Swapping side chains on a minibinder for a DsbD domain

The target is the protein-disulfide reductase DsbD domain-containing protein from Gemmatimonas sp., and the binder is a 65-residue minibinder.

Target sequence: MTRTARWWALPRAVLMIAVSGVASAQPAVTARSAHVEAAVVERGVGRVAVGRTVRDRRVLVLTVADGWHIYGTHSGNSGIPTRLQWTMALPARVTEVQWPMPNTAVRGRDTTFEYEGEVAVPFTIETVGAPKASSHAVDITLGVCRDVCLPERLRVVFRTR

Starting binder sequence: MPTVRFRRADGDPDRVIVELEVDGRTVREAEAPPPDIMSQWTEEDGSTVYEFRRDGRTVLVLRLP

A model of the two together, with the target as the first chain:
């Protein structure tokens, strides 16, 4: 009789109600090509308010197909650098885009800065003033390479509340 | 990355001053209709571009080296 509440702690996943936003947020917004998948996810403490400023921490996750690689924002003496274009509904804006350290690779005479597998790129959405539900986008231009390099463009749409 | 700020243009509700601030200093400033969208990207030469739009129309473009 005591502690059957373990099962009923699940209705406080009635924070599923807050998660009605999950249904309304639609399944995770993902962009995909043949060799790269991109998504914006929320990890850890999402939103923190300091005075009139709200900071919302997100992660851009790039997943590169096995055997393929992409380049850093500086590609080295070869390759196609990865570039981001953020389109934000004001007053929200992106700050603190934090690319992880790339791998240094030598291919023939070229030295490049590359990523393989999963690449997590944390960033902060900062809003001054009253926040409101808005949609935003990041356009990703990159080269995904194995034997040949393929230019790719992906667009991920994500929301803030 | 710079901080983007908006302040009112002297009594005109249809105009704002858009400021780009780096390290607490305004490095770009321009008057525009109040934007609702900002796009930002880096060009091949390393410069960063900030495009401000309102109702689907570009109202201001600012560039930082």
């Amino acid at each position: 009789m005591t502690r059957t509440a373990r099962w009923w702690a699940l209705p406080r996943a009635v924070l599923m109600i807050a998660v009605s936003g999950v249904a309304s947020a639609q399944p995770a917004v993902t962009a995909r090509s043949a060799h790269v998948e991109a998504a914006v996810v929320e990890r850890g403490v999402g939103r923190v308010a300091v005075g009139r400023t709200v900071r919302d921490r997100r992660v851009l996750v790039l997943t590169v197909a096995d055997g393929w690689h992409i380049y850093g924002t500086h590609s080295g003496n070869s390759g196609i650098p990865t570039r981001l274009q953020w389109t934000m509904a004001l007053p929200a804006r992106v700050t603190e885009v934090q690319w992880p350290m790339p791998n240094t690779a030598v291919r023939g005479r070229d030295t490049t800065f590359e990523y393989e597998g999963e690449v997590a790129v944390p960033f902060t959405i900062e809003t001054v003033g009253a926040p409101k539900a808005s949609s935003h986008a990041v356009d990703i231009t990159l080269g995904v390479c194995r034997d040949v390099c393929l230019p790719e463009r992906l667009r991920v749409v994500f929301r803030t509340r | 990355m710079p901080t983007v700020r908006f302040r009112r243009a002297d009594g005109d509700p249809d105009r704002v001053i858009v400021e780009l601030e780096v390290d607490g200093r305004t490095v770009r400033e321009a008057e525009a209709p109040p934007p609702d969208i900002m796009s930002q990207w880096t060009e091949e030469d390393g410069s960063t571009v900030y495009e401000f739009r309102r109702d689907g129309r570009t109202v201001l473009v600012l560039r930082l080296p």

Everything reported here about structure, contacts and binding was computed by prediction; none of it was measured in a laboratory.

The first variant carried four swaps in the binder: F6Y on its first strand, and D36L, I37V and M38W on its fourth. F6 had packed against the target's L90, D36 had paired backbone to backbone with L90, I37 had rested on A89, and M38 had paired with M88 while its side chain lay on L90. For binding to the target, the four swaps together were predicted to be strongly harmful, so the starting design remained the current lead. The model found no reliable placement for the changed residues. The larger W38 may have been too bulky for its place, but four swaps at once leave the cause open.

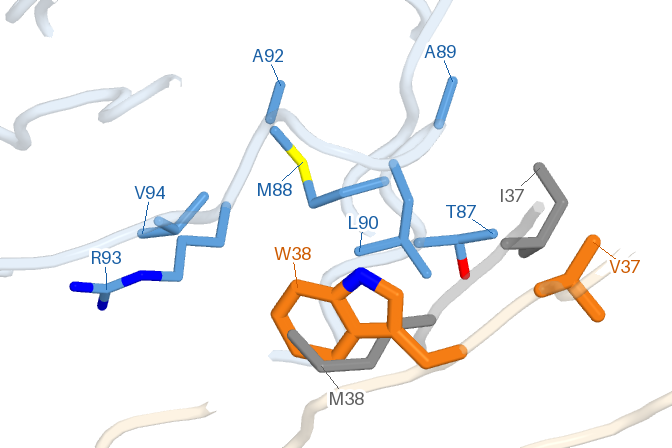
Close-up of M38W and I37V, laid onto the earlier design's pose, near the target's T87, M88, A89 and L90, with old side chains in gray, new ones in orange and target residues in blue. Here and below, any dashes link polar atoms that lie close in one sampled model; only those that persist from model to model count as bonds in the text.

The next variant combined F6V with M38W. Both original side chains packed on the target's L90, F6 from the first strand and M38 from the fourth, where M38 also held its backbone pairing with M88. With F6V and M38W in place, the binder was predicted to bind the target much worse, and neither swap was kept. Again no dependable pose emerged. V6 offers less surface than phenylalanine and W38 is much larger than methionine, so either could have upset the packing around L90; the pair cannot be separated.

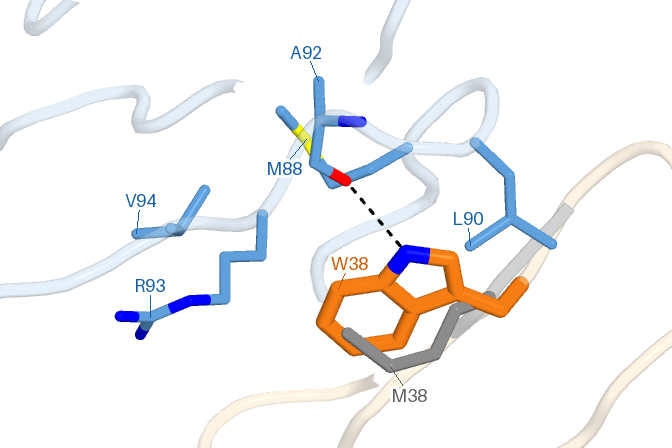
Close-up of M38W beside the target's M88, L90, A92, R93 and V94.

M38Y was then tried alone. M38 sat mid-strand, paired with the target's M88 through the backbone and packed on L90. Binding affinity following M38Y was predicted to turn out much higher, and Y38 became part of the current lead. The backbone pairing with M88 stayed, while the new side chain packed on M88, L90 and R93 and hydrogen-bonded to the backbone of V94. Nearby, V4 gained a backbone hydrogen bond to R93 as P2 lost its own, and I37 now packed on T87 while Q40 no longer packed on W86. The likely reason is that tyrosine joins a broad aromatic face to a polar hydroxyl, and this site appears to use both.

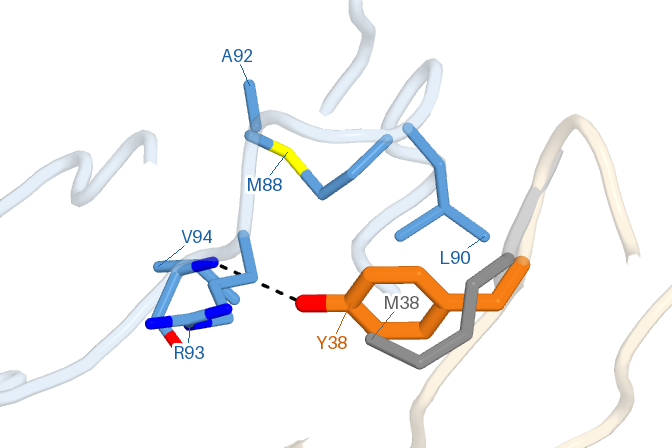
Close-up of M38Y beside the target's M88, L90, A92, R93 and V94.

Two positions along the same strand, Q40K replaced a neutral polar side chain with a positively charged one. Q40 was paired with the target's W86 through its backbone. The interface with the target after Q40K was modelled as less stable, and glutamine stayed. K40 kept the same backbone pairing, so the listed contacts do not explain the loss. One possibility is that a full charge is poorly suited to a place beside the target's large aromatic W86.

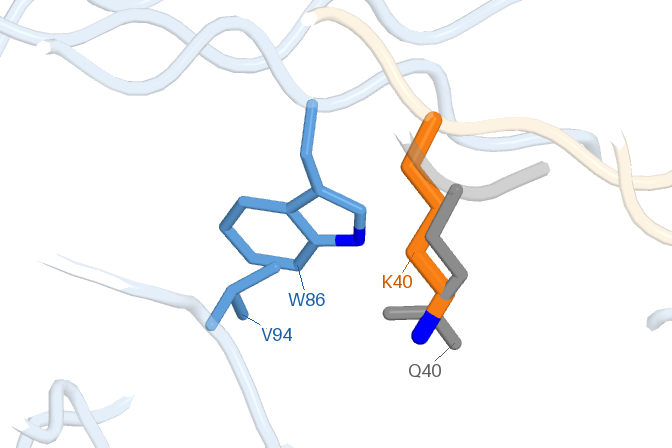
Close-up of Q40K beside the target's W86 and V94.

T3V changed a residue on the binder's first strand. T3 made only loose contact with the target's R93, T95 and E126. For the binder in complex with the target, the T3V variant was predicted to be roughly affinity-neutral, and T3 was retained. V3 held no lasting contact with the target. Since threonine had contributed little there, exchanging its hydroxyl for a methyl group probably had little to disturb.

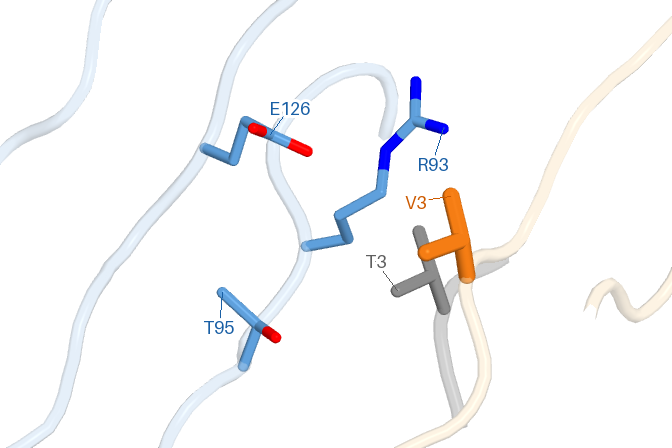
Close-up of T3V near the target's R93, T95 and E126.

The following variant made four swaps: R5V on the first strand, Q40M on the fourth, E44V in a loop and R53Y on the fifth strand. R5 lay close to the target's R93, a like charge, though it also formed a salt bridge with E126. Q40 paired with W86 through its backbone, while E44 and R53 only grazed R83 and T87. Incorporating all four was expected to boost affinity, and the set was carried into the current lead. M40 kept the backbone pairing and added side-chain packing on W86. V5 touched R93 only lightly, and neither V44 nor Y53 held a steady contact. S39 exchanged its hydrogen bond to T87 for bonds to Q85 and the backbone of W86, and I37 lost its packing on T87. Greasy packing on W86 and relief of the repulsion near R93 are both plausible reasons, but the gain belongs to the set.

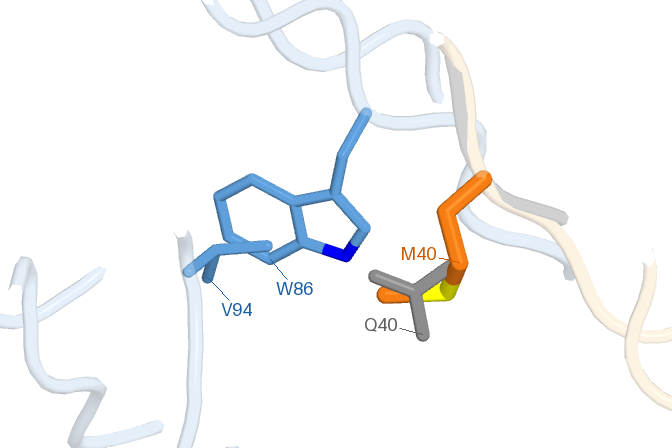
Close-up of Q40M beside the target's W86 and V94.

Another four-part variant brought in M1N, P35M, I37Y and W41Y. In the current lead, M1 packed on the target's V94, T95 and V97, P35 on L90, and W41 on Q85, while I37 lay loosely along T87 to L90. For binding to the target, this combination was predicted to be strongly harmful, and all four original residues stayed. The binder could no longer be placed with confidence. N1 is polar where methionine had been greasy, which may have weakened that end of the interface, but the other swaps could matter as much.

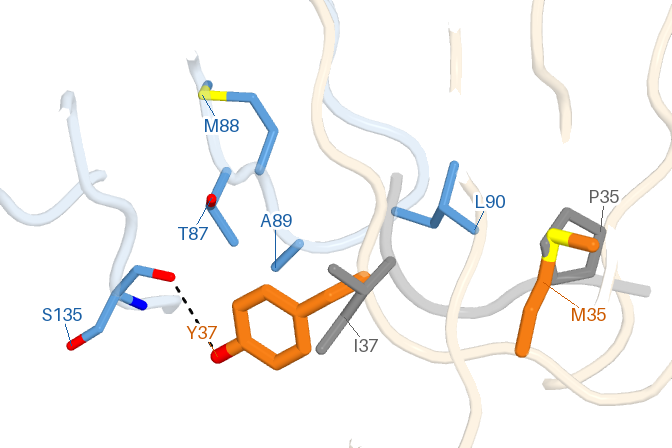
Close-up of I37Y and P35M near the target's T87, M88, A89, L90 and S135.

F6Y returned next in new company, with Y38F, M40S and T42V. F6 packed on the target's L90; Y38 paired with M88, packed on M88, L90 and R93, and bonded to the backbone of V94; M40 paired with W86 and packed on it; T42 made light contact with R83 and L84. With these swaps in place, the binder was predicted to bind the target much worse, and the current lead was unchanged. No trustworthy pose was left to compare. S40 is small and polar, so it probably could not replace methionine's packing on W86, though its share of the loss is unknown.

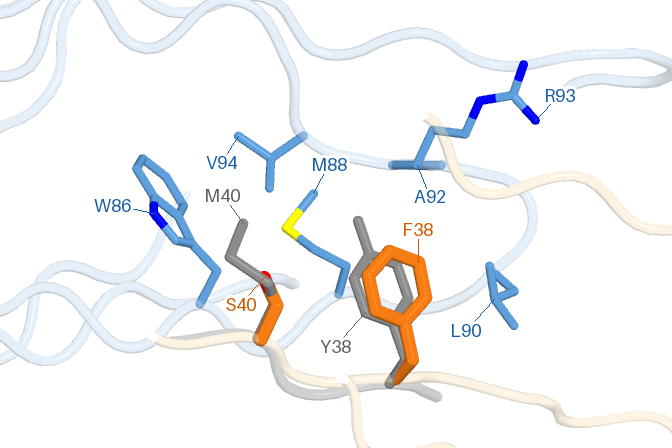
Close-up of Y38F and M40S, laid onto the earlier design's pose, near the target's W86, M88, L90, R93 and V94.

A further variant carried F6L, D36P, I37M and M40L. The residues replaced were F6, packed on the target's L90; D36, paired with L90 through its backbone; I37, in loose contact with T87 through L90; and M40, paired with and packed on W86. Binding affinity following the four swaps was predicted to turn out far lower, and none was adopted. The model gave no firm placement. Proline lacks the backbone N–H that other residues have, so P36 may have disturbed the strand pairing, but nothing here isolates it.

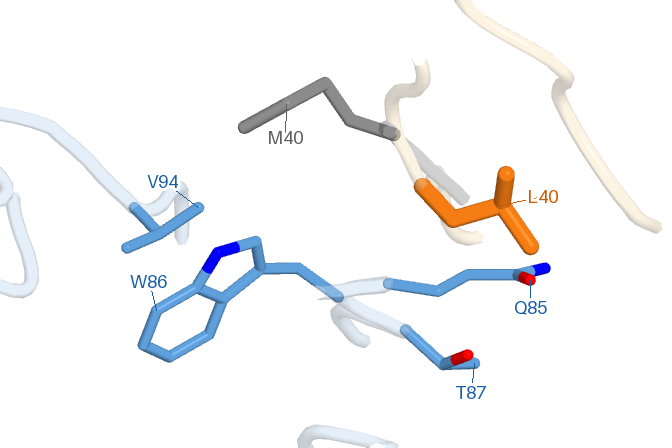
Close-up of M40L, laid onto the earlier design's pose, near the target's Q85, W86, T87 and V94.

T3V was also tried alongside F6H, S39T and M40I. T3 had touched the target only lightly, F6 packed on L90, S39 hydrogen-bonded to Q85 and to the backbone of W86, and M40 paired with and packed on W86. The interface with the target after these swaps was modelled as far less stable, and the current lead stood. This time the contacts could be read. V3 gained a backbone hydrogen bond to R93, and I40 kept both of methionine's contacts with W86. H6, however, held no steady contact, T39 packed on T87 in place of serine's hydrogen bonds, and M1 let go of V94, T95 and V97. Losing the greasy aromatic ring at position 6 is a likely contributor, one among several.

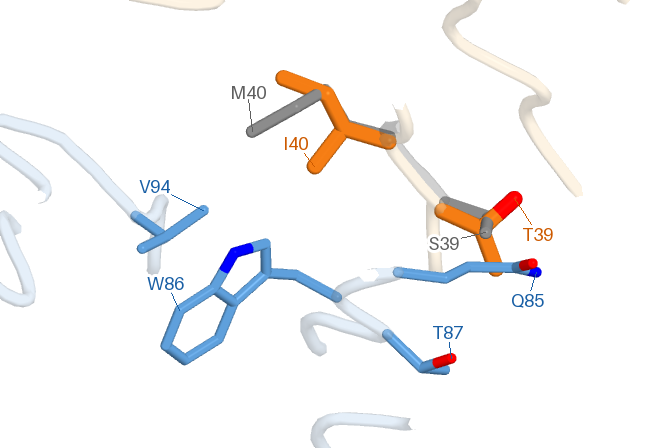
Close-up of M40I and S39T near the target's Q85, W86, T87 and V94.

The next four swaps were M1R, D36V, I37W and Y38A. They replaced M1's packing on the target's V94, T95 and V97, D36's backbone pairing with L90, I37's loose contacts from T87 to L90, and the many contacts of Y38 with M88, L90, R93 and V94. For the binder in complex with the target, this variant was predicted to be strongly affinity-reducing, and it was set aside. No confident arrangement remained. Alanine has neither the ring nor the hydroxyl of tyrosine, so A38 probably cost a good deal, though its effect cannot be told apart from the others.

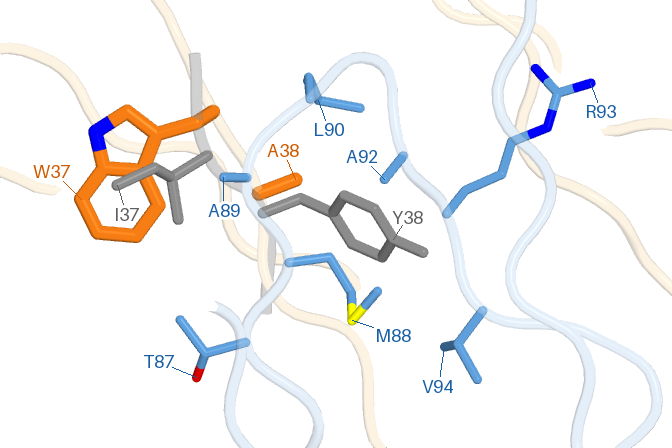
Close-up of Y38A and I37W, laid onto the earlier design's pose, near the target's T87, M88, A89, L90, R93 and V94.

V5E put a negative charge on the first strand, where V5 had only brushed the target's R93. Incorporating V5E was expected to leave affinity about the same, and valine was kept. E5 did form a salt bridge with R93, as opposite charges can. The likely reason for so little net effect is that the attraction was offset by the cost of drawing both charges away from water.

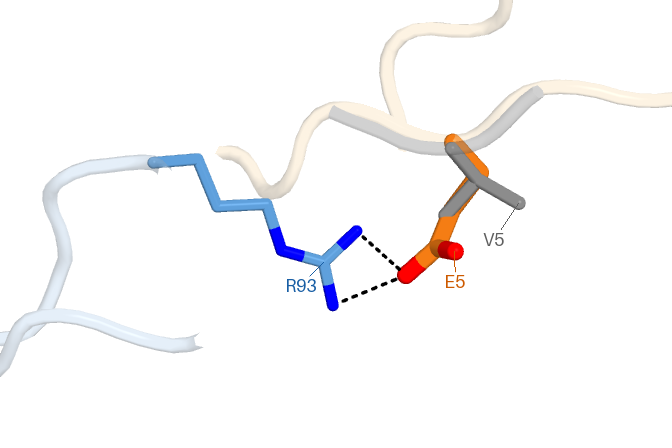
Close-up of V5E beside the target's R93.

M1R was now tested by itself. M1, in the loop at the start of the binder, packed on the target's V94, T95 and V97. For binding to the target, M1R was predicted to be harmful, and methionine stayed. R1 held no steady contact with the target. A charged side chain is probably less content than a greasy one against a patch that includes two valines.

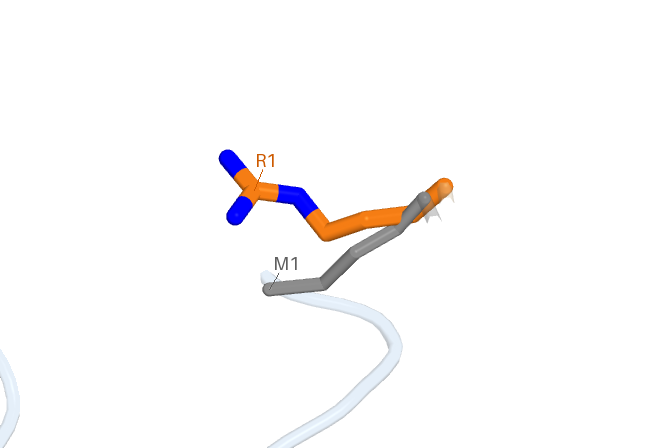
Close-up of M1R, with the old binder laid onto the new pose and no target residue close enough to be drawn.

Two neighbours on the fourth strand changed together in I37P and Y38F. I37 made loose contact with the target's T87, M88, A89 and L90, while Y38 combined its pairing with M88, its packing on M88, L90 and R93, and its hydrogen bond to the backbone of V94. With both swaps in place, the binder was predicted to bind the target much worse, and both were dropped. The binder shifted on the target. F38 kept the pairing and packed on M88, L90, A92 and R93, but lost the bond to V94. P37 packed on T87, F6 reached P91, and M40 reached M88 and R93, while M1 lost all its packing. Phenylalanine lacks tyrosine's hydroxyl, which may be part of the cost, but proline's share is not separable.

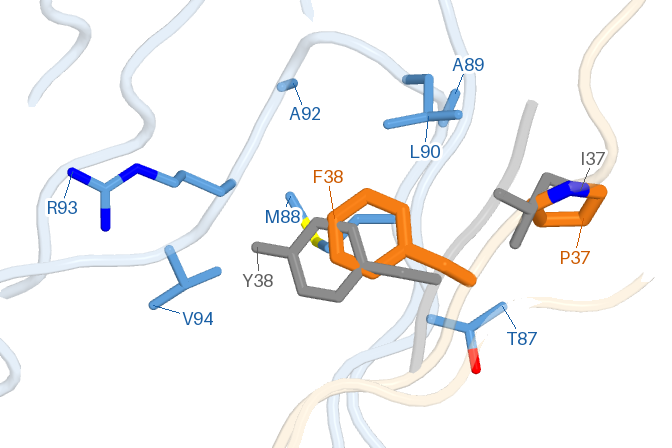
Close-up of Y38F and I37P near the target's T87, M88, A89, L90, A92, R93 and V94.

V4L on the first strand was paired with M40V on the fourth. V4 held a backbone hydrogen bond to the target's R93, and M40 paired with and packed on W86. Binding affinity following V4L and M40V was predicted to turn out higher, and both entered the current lead. L4 kept its backbone bond and added packing on R93, and V40 preserved both contacts with W86. S39 returned to a hydrogen bond with T87, giving up those to Q85 and the backbone of W86. Leucine's larger greasy side chain is a plausible source of the gain, though the two swaps were not tested apart.

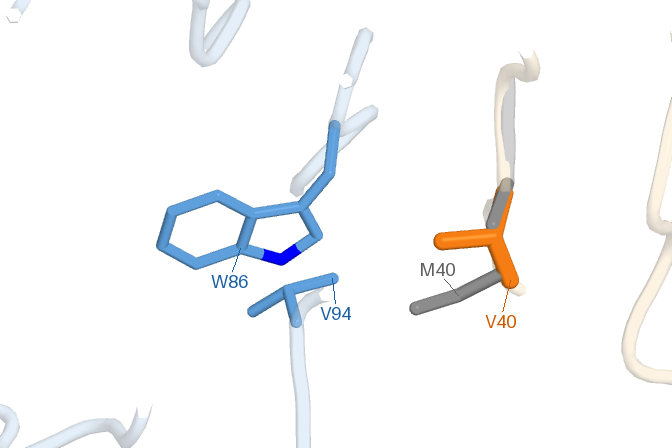
Close-up of M40V beside the target's W86 and V94.

W41T was a single swap on the fourth strand, where W41 packed on the target's Q85. The interface with the target after W41T was modelled as far less stable, and tryptophan was retained. No confident pose survived, so there were no new contacts to read. Threonine is much smaller and has no aromatic ring, and it probably could not cover the surface that tryptophan had covered.

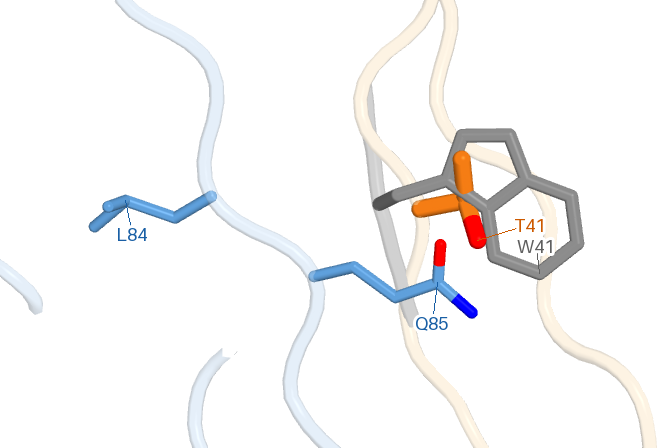
Close-up of W41T, laid onto the earlier design's pose, near the target's L84 and Q85.

S39A was likewise made alone, removing the hydroxyl of a residue that hydrogen-bonded to the target's T87. For the binder in complex with the target, the S39A variant was predicted to be strongly affinity-reducing, and serine stayed. The model could not place the altered binder reliably. Alanine cannot make a side-chain hydrogen bond, which is the likely reason, although the effect was large for the loss of one small group.

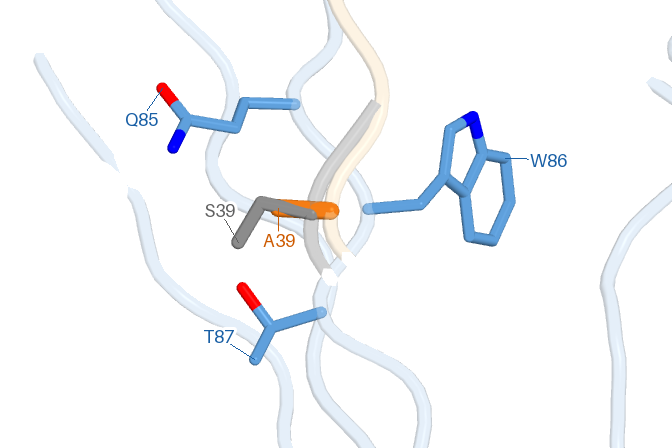
Close-up of S39A, laid onto the earlier design's pose, near the target's Q85, W86 and T87.

Y38K and T42V came as a pair. Y38 still provided its backbone pairing with the target's M88, its packing on M88, L90 and R93, and its bond to the backbone of V94, while T42 lightly touched R83 and L84. Incorporating the pair was expected to reduce affinity greatly, and neither swap was taken up. No firm pose was found. A lysine at position 38 would bring a positive charge towards the target's R93, a probable source of repulsion, but T42V was present too.

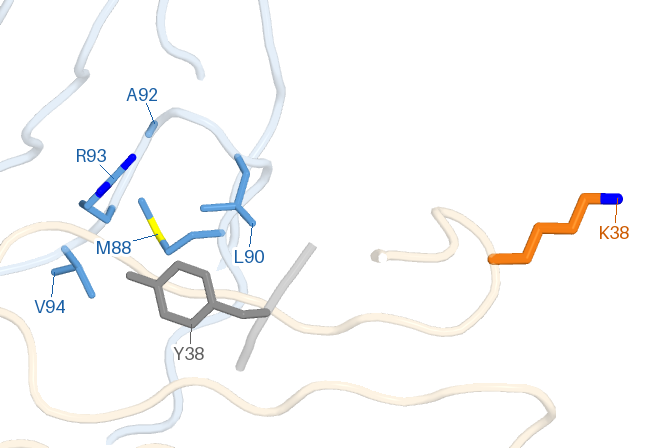
Close-up of Y38K, laid onto the earlier design's pose, near the target's M88, L90, A92, R93 and V94.

Y38V and W41N were also tried together, replacing the tyrosine that met M88, L90, R93 and V94 and the tryptophan that packed on the target's Q85. For binding to the target, the two swaps were predicted to be strongly harmful, and the current lead was left as it stood. The pose was again unreliable. Both swaps removed an aromatic side chain, which probably left too little packing surface, but the loss cannot be divided between them.

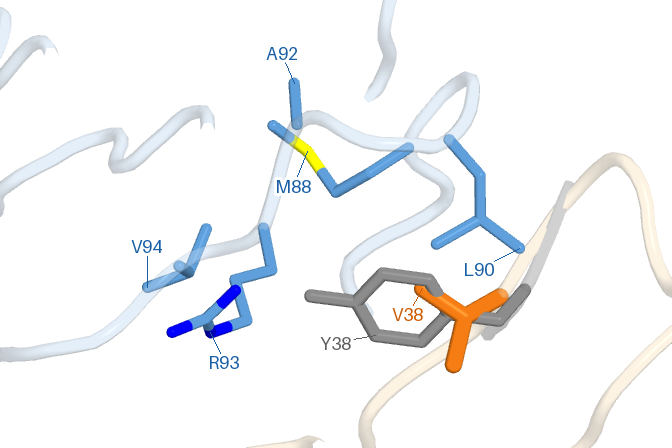
Close-up of Y38V near the target's M88, L90, A92, R93 and V94.

The best design overall was therefore the one that carried V4L, R5V, M38Y, Q40V, E44V and R53Y relative to the start, and it was predicted to bind far better than the starting binder.

Final binder sequence: MPTLVFRRADGDPDRVIVELEVDGRTVREAEAPPPDIYSVWTEVDGSTVYEFYRDGRTVLVLRLP

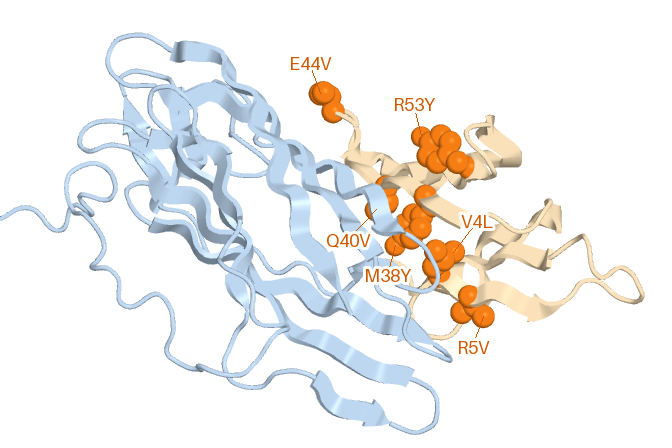
The whole final complex, with the target in pale blue, the binder in pale orange, and the side chains that differ from the start shown as orange spheres.

What this target wants, as far as the predictions go, is a binder strand laid along its own edge from W86 to L90. Binder residues 36, 38 and 40 pair there through their backbones with L90, M88 and W86. Position 38 carries the most clearly favored change: tyrosine alone gave a large predicted gain over methionine, while tryptophan, phenylalanine, alanine, lysine and valine appeared only in losing combinations. Position 40 seems to want a greasy side chain against W86. Methionine and valine each arrived in improved sets, and lysine alone was worse than glutamine, but leucine and isoleucine sat in losing sets, so greasiness by itself promises nothing.

The predictions favor keeping serine at 39 and tryptophan at 41, since S39A and W41T were each strongly harmful alone. They also favor methionine over arginine at position 1, against V94, T95 and V97. Leucine at 4, packed on R93, is promising but was tested only together with M40V. Phenylalanine at 6, proline at 35, aspartate at 36 and isoleucine at 37 are best left alone for now, because every variant that changed them lost, though always in company. Positions 3 and 5 look forgiving: T3V and V5E made little difference alone, even though E5 gained a salt bridge with R93. The things to avoid are a positive charge at 1 or 40, the loss of the hydroxyl at 39 or the large aromatic ring at 41, and many simultaneous swaps along the pairing strand, which most often left no confident pose at all.